Target, a DUF4625 domain-containing protein from Bacteroidota: MQKIYLCLILASTLLSCSADDEKVSEVSILVANESLYDFKNVIVNSASGTKDFENIDSQDSSPYQVFESAYRYAFIELQIDGKTYTMQPIDYVGETPLEDGFYTYIINANDSQDQYGKLSLTLRND

Starting nanobody (VHH), numbered sequentially along the chain: DVQLQESGGGLVQAGGSLRLSCAASGSVSSFYSLGWWRQAPGKEREFVARIIFSEIIRLADSVKGRFTISIDSAENTLALQMNRLKPEDTAVYYCFAQDWPEYWGQGTQVTVSS

This is the structural model for those sequences.
Amino acid sequence: MQKIYLCLILASTLLSCSADDEKVSEVSILVANESLYDFKNVIVNSASGTKDFENIDSQDSSPYQVFESAYRYAFIELQIDGKTYTMQPIDYVGETPLEDGFYTYIINANDSQDQYGKLSLTLRND
Amino acid sequence: DVQLQESGGGLVQAGGSLRLSCAASGSVSSFYSLGWWRQAPGKEREFVARIIFSEIIRLADSVKGRFTISIDSAENTLALQMNRLKPEDTAVYYCFAQDWPEYWGQGTQVTVSS
């Protein structure tokens, strides 16, 4: 936001101006569908925010979207053939947030019809 | 234990509007998903609208452009604004909330006369 006027002029002040400089976390995440199924209405919630990744055909990937913070796993909801499947973390206790950077949530799906057992997720650093 | 109570149903002429409300015994913002389903006589219950993490809105194609779903944080209610009502919108409308498991209200009748 108003970052420029703070830093360029003041070698002696070195630092902060009145704007609340905060580190804008840039954990960029895309979803890769490595399953044999087309995913519809893909939602990812990282506890810091929710992103709509829309539809992702089998073997395709979404564009990156930016989260303020994210973990090696997340809340995922999607539909396959009109049926809703989820991955629901209990919590993030004991987890360290991902460092800023680019990551992929690789989602696969087995043949189960269980709402909570069909999806699997693997994190990839990009 | 979550209790949901719908209100605002009634009789309206085609082209009219109604606003449904759903009150919850807990905070509506604590559910990951809130929404509305409806059931017409002799039909299966069908999806109408949902709001996910208070951010993402999904609407059935049959109501897109006519219905709006929202959360009123001050009143702690979920609302469904129904405009340009048609006779085929006649149904019992059910509020639901999802946080594991799903919770359902008892329903409110909406009747749209031609």

All structures and binding effects described here are computed predictions, not measurements.

## Mutant 1

R58L, in the binder's CDR2, is predicted to diminish binding sharply. In the starting design, which serves as the template, R58 forms a salt bridge with target D52 and lies against target N41 and I43. Leucine cannot pair with a carboxylate, which may be why the mutant finds no reliable binding position.

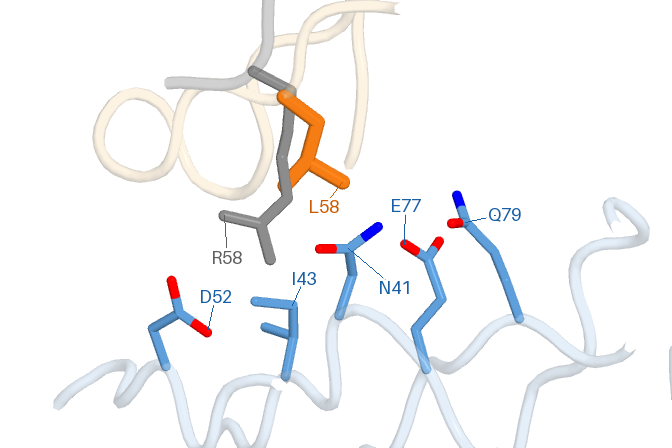
R58L near target N41, I43 and D52, with the old side chain in gray, the new one in orange and target residues in blue. Dashes in these pictures mark polar contacts in a single prediction; the discussion ignores those that don't recur across predictions.

## Mutant 2

With R58T, computed binding goes far down. Threonine is polar, but it is short and uncharged, and the model cannot place this mutant with confidence. Two chemically different replacements now suggest that target D52 needs a positive partner. The template is unchanged.

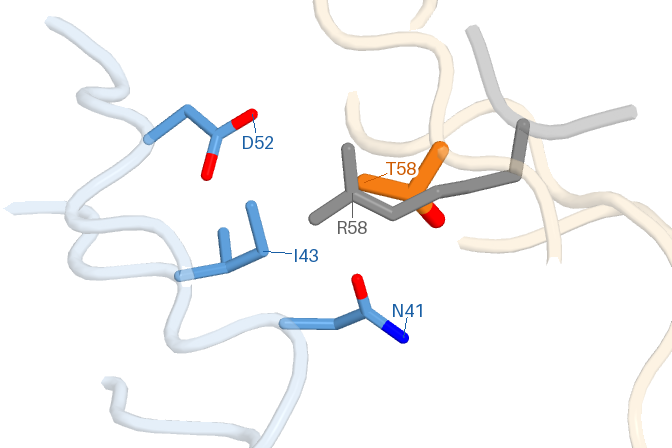
R58T with target N41, I43 and D52.

## Mutant 3

P101D, in CDR3, is predicted to boost binding. The proline has no lasting contact with the target, and the aspartate only grazes target Y116. Nearby, however, the backbone of binder D99 gains a hydrogen bond to target Q88. Removing the rigid proline may let the loop settle more favorably. This mutant becomes the template.

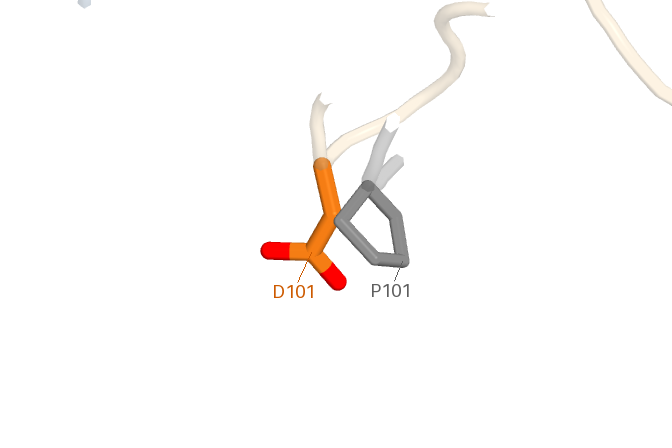
P101D, with no target residue close enough to be drawn.

## Mutant 4

The mutant combining Y32V in CDR1 with R50N in CDR2 is expected to be a much weaker binder. In the template, binder Y32 rests on target F75 and E77 and hydrogen-bonds to E77, while binder R50 forms a salt bridge with the same glutamate. Valine lacks the ring and hydroxyl, and asparagine lacks the charge. Stripping E77 of both partners could explain why no dependable complex emerges.

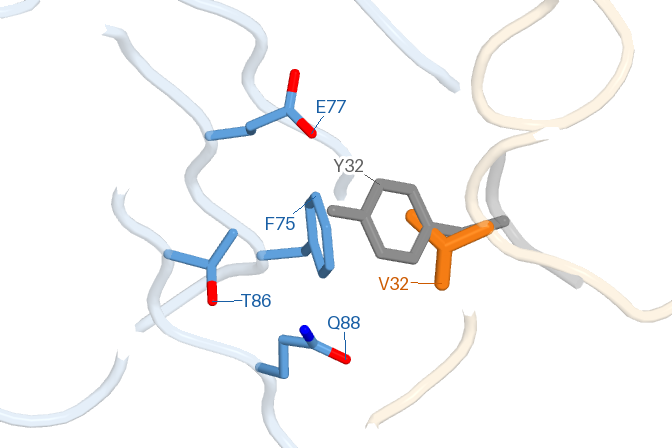
Y32V, overlaid on the template's pose, with target F75, E77, T86 and Q88.

## Mutant 5

I56L and R58K, both in CDR2, are together predicted to be helpful. Binder I56 touches only target I43 in the template, whereas leucine also reaches target T50 and D52. Lysine gives up the arginine's contact with target N41 but keeps the D52 salt bridge, consistent with charge being what matters at position 58. Binder E55 also gains a hydrogen bond to the backbone of target T50. Neither mutation can be credited alone, and both enter the template.

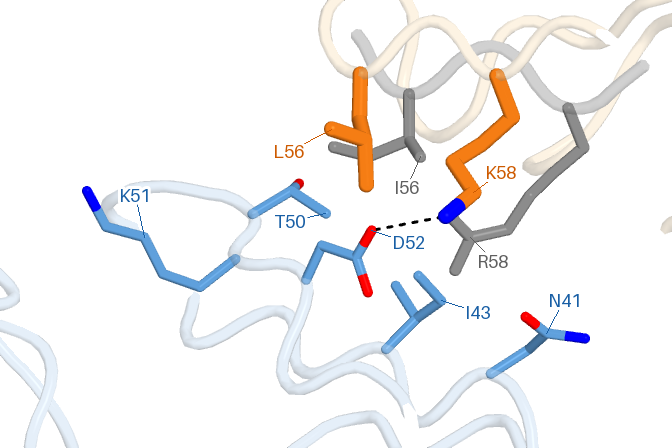
I56L and R58K with target N41, I43, T50, K51 and D52.

## Mutant 6

Computed binding drops steeply with L56R in CDR2 and W100L in CDR3. Arginine puts a long, charged side chain where leucine fits against target I43, T50 and D52. Binder W100 spreads its ring over target Q88 and Y116, with a backbone hydrogen bond to Y116, and leucine offers much less surface. Either change could account for the uncertain placement of this mutant, which is set aside.

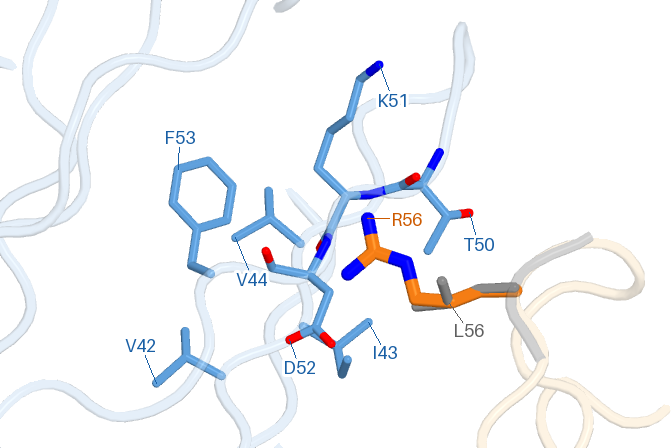
L56R, overlaid on the template's pose, with target I43, T50, D52 and their neighbors.

## Mutant 7

With Q98K and D99G in CDR3, the nanobody is predicted to bind better. Binder Q98 only brushes target E77, T84 and Q115, but lysine makes a hydrogen bond to Q115. Glycine keeps the bond from position 99 to target Q88, which uses the backbone and needs no side chain. The pair also makes the loop more positive, which may suit the area around acidic E77. Both mutations are carried into the template.

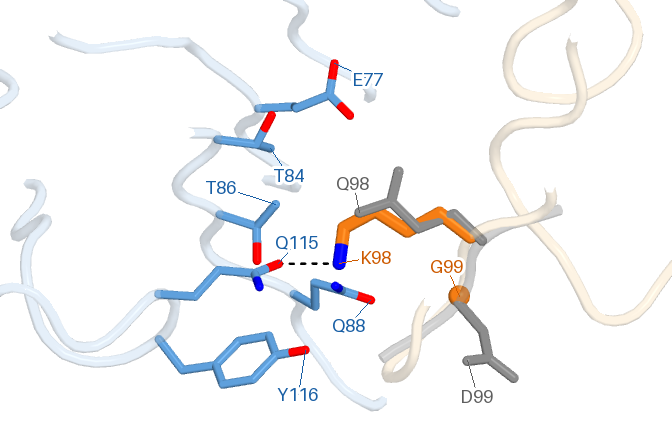
Q98K and D99G with target E77, Q88, Q115 and nearby residues.

## Mutant 8

E55L in CDR2 and G99L in CDR3 are jointly predicted to be very harmful. Binder E55 lies against target T50 and hydrogen-bonds to both its side chain and its backbone. Leucine cannot make those bonds and loses steady contact altogether. L99 retains the backbone bond to target Q88, so the visible damage is at position 55, although a cost from replacing glycine cannot be excluded.

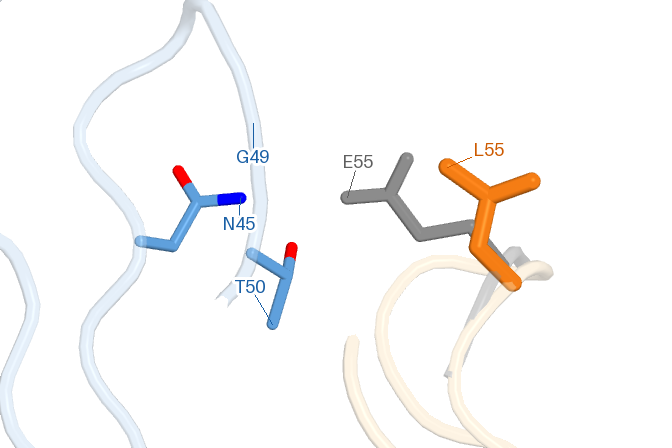
E55L with target N45, G49 and T50.

## Mutant 9

F53N in CDR2, paired with G99T, is expected to give a far weaker binder. The ring of binder F53 lies across target N45, T50 and F75, a surface that a small polar asparagine would cover poorly. Threonine adds a branched side chain where glycine leaves the backbone flexible. No convincing complex forms, and the two effects cannot be separated.

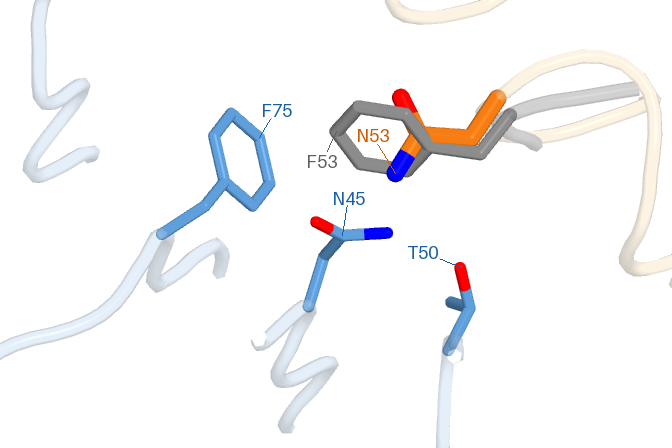
F53N, overlaid on the template's pose, with target N45, T50 and F75.

## Mutant 10

The combination of Y32H and F53W is predicted to bind much worse. Both binder positions keep a ring, yet the mutant has no reliable pose. Histidine may be too short to reproduce the tyrosine's bond to target E77, and tryptophan may be too bulky beside target N45, T50 and F75. Aromatic character alone seems insufficient for this pair.

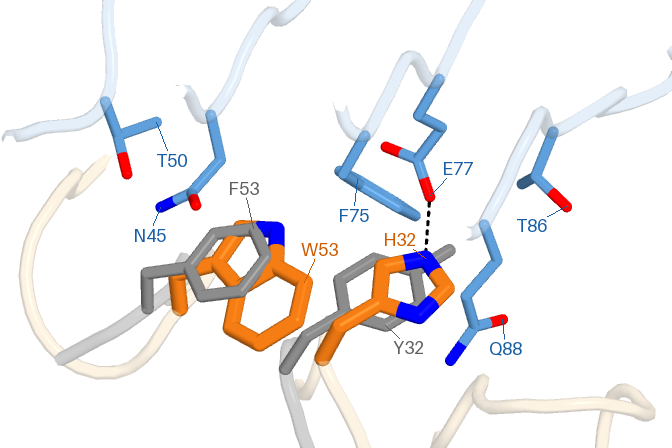
Y32H and F53W with target N45, T50, F75 and E77.

## Mutant 11

Y32P with G99Y sends computed binding far down. Proline still touches target F75 but loses the tyrosine's contacts with target E77. Binder Y99 leans on target Q88, and its backbone bonds to target Y116 instead of Q88. The nanobody shifts on the target, and binder K98 loses its bond to target Q115. The new ring contact apparently does not make up for these losses.

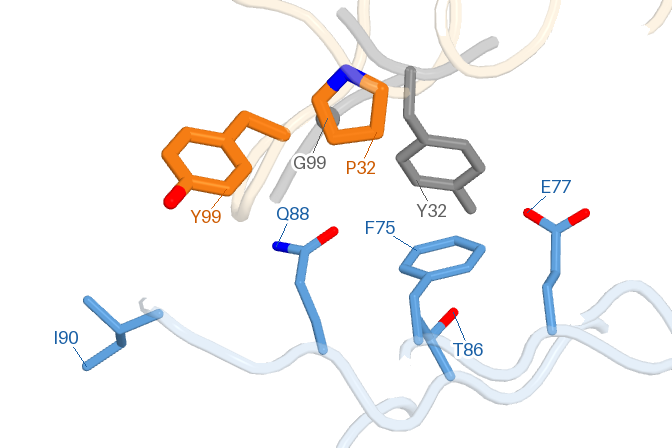
Y32P and G99Y with target F75, E77, T86, Q88 and I90.

## Mutant 12

Together, F53Y and K98H are predicted to diminish binding greatly. Binder Y53 stays on target N45 and F75 but no longer touches target T50. Histidine preserves the hydrogen bond to target Q115, though it is mostly uncharged at neutral pH. Poorer ring placement or lost charge could contribute, but these modest contact changes do not fully explain so large an effect.

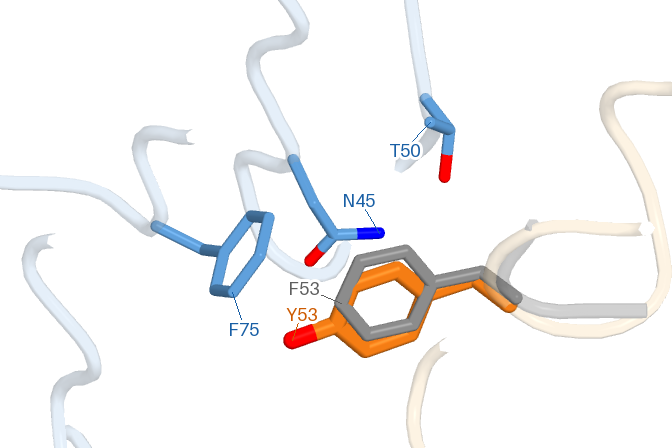
F53Y with target N45, T50 and F75.

## Mutant 13

R50K and L56H yield what is expected to be a much weaker binder, and its position on the target is uncertain. Lysine keeps the charge at binder position 50, but may not match arginine's reach and geometry in the salt bridge to target E77. Histidine puts a polar ring where leucine meets hydrophobic target I43. Since both change at once, it remains open whether lysine alone would serve.

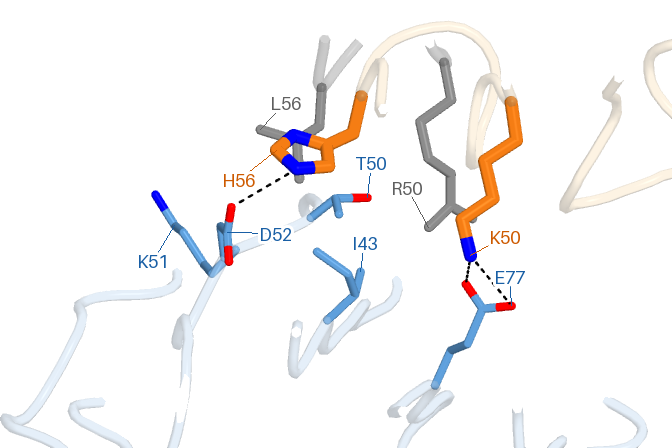
L56H and R50K with target I43, T50, D52 and E77.

## Mutant 14

Computed binding falls substantially with Y32F and D101Y. Binder F32 keeps the contact with target F75 and adds one with target Q88, but without a hydroxyl it cannot bond to target E77. Binder Y101 loses even the aspartate's light touch on target Y116, and the bond from binder K98 to target Q115 disappears. This fits a role for the Y32 hydroxyl, though a disturbed CDR3 could matter as much.

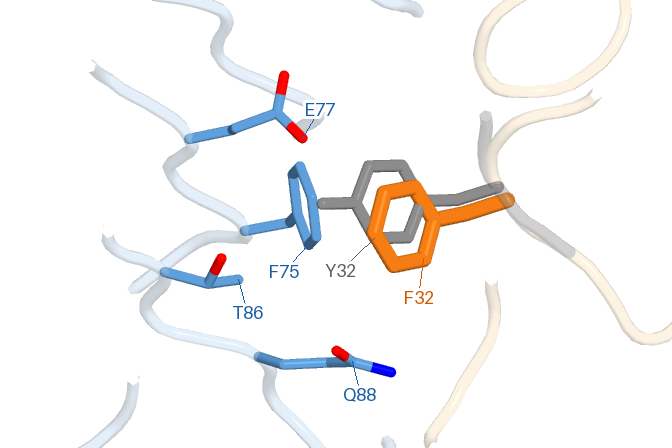
Y32F with target F75, E77, T86 and Q88.

## Mutant 15

R50T plus K98H is predicted to be strongly harmful. Threonine cannot replace the salt bridge from binder R50 to target E77, and histidine largely removes a second positive charge nearby. Mutant 12 still bonds to target Q115 through H98, whereas this one has no trustworthy pose, which tentatively points to the loss of R50.

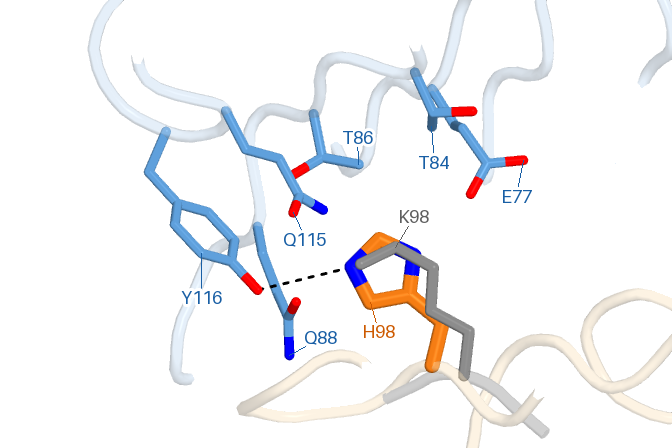
K98H with target E77, Q115 and surrounding residues.

## Mutant 16

The nanobody carrying L56F and G99L is predicted to bind far worse. Phenylalanine is hydrophobic like leucine, but its broad ring may not fit against target I43, T50 and D52. L99 is compatible with the backbone bond to target Q88 in mutant 8, so the failure to settle into a complex here may owe more to position 56.

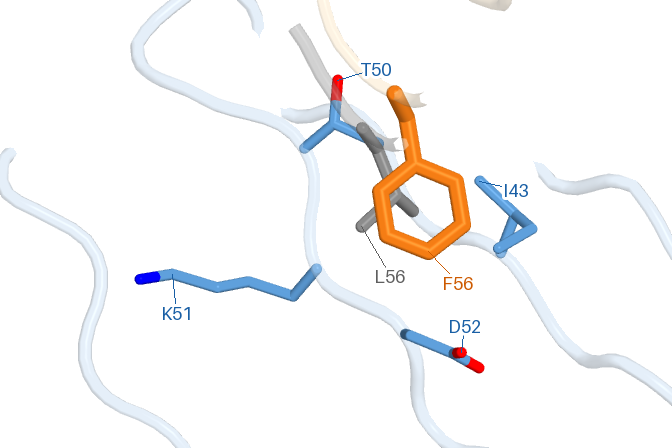
L56F with target I43, T50, K51 and D52.

## Mutant 17

Y32G and E55T are predicted to cut binding severely. Glycine removes the whole side chain that meets target F75 and E77. Threonine can form hydrogen bonds, but is probably too short to hold target T50 as glutamate does. With both contacts altered, the model finds no clear way to dock the nanobody.

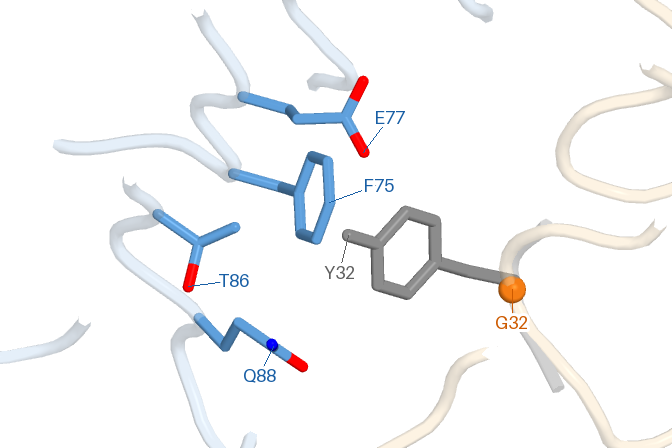
Y32G, overlaid on the template's pose, with target F75, E77, T86 and Q88.

## Mutant 18

With K98E, computed binding goes down. The lysine's hydrogen bond to target Q115 is lost, and the glutamate sits close to the negative charge of target E77. This single mutation supports the idea that repulsion makes an acid a poor choice at binder position 98. The template keeps its lysine.

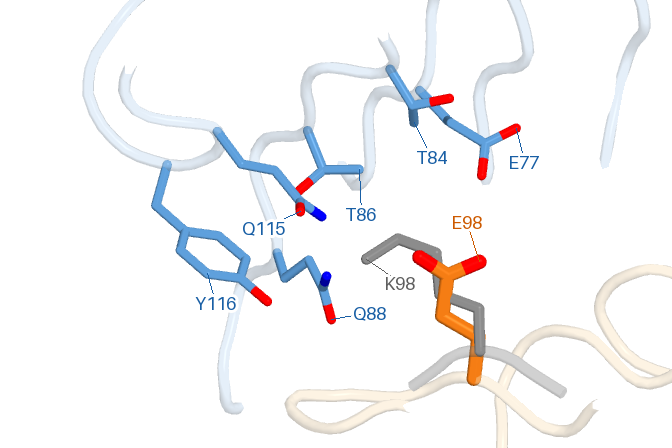
K98E with target E77, Q115 and surrounding residues.

## What the target wants

The best design is mutant 7, which carries I56L, R58K, Q98K, D99G and P101D. Its interface is modelled with confidence, and it is expected to be a much stronger binder than the starting nanobody.

Final sequence: DVQLQESGGGLVQAGGSLRLSCAASGSVSSFYSLGWWRQAPGKEREFVARIIFSELIKLADSVKGRFTISIDSAENTLALQMNRLKPEDTAVYYCFAKGWDEYWGQGTQVTVSS

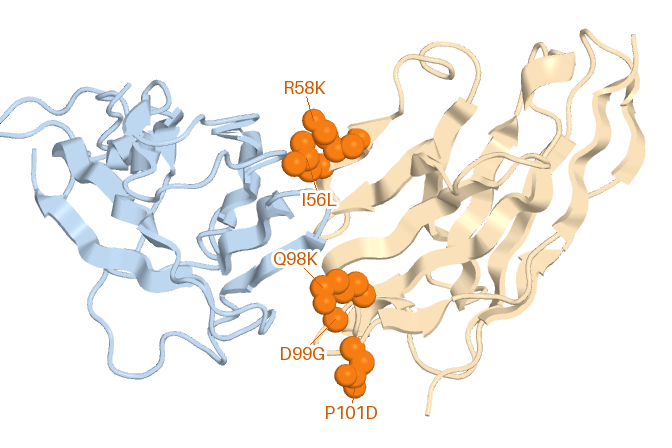
The final complex, with the target in pale blue, the binder in pale orange and side chains that differ from the start as orange spheres.

The predictions favor positive partners for two acids on the target's strands: lysine or arginine at binder position 58 for D52, and arginine at 50 for E77. Tyrosine at binder position 32 both bonds to E77 and covers target F75.

Between those acids, they favor a close fit. Binder I52 and L56 provide aliphatic contact with target I43, binder F53 lays a plain ring across target N45, T50 and F75, and binder E55 hydrogen-bonds to T50.

In CDR3, the preferred set is lysine at 98 for target Q115, glycine at 99 with its backbone bond to target Q88, a broad tryptophan at 100 against target Q88 and Y116, and aspartate rather than proline at 101.

The clearest things to avoid, each tested alone, are an uncharged leucine or threonine at 58 and an acid at 98. The predictions also disfavor every tested replacement of Y32, R50, F53, E55, L56, G99 and W100, even conservative ones, though that evidence comes from paired mutations and is less certain for any one position.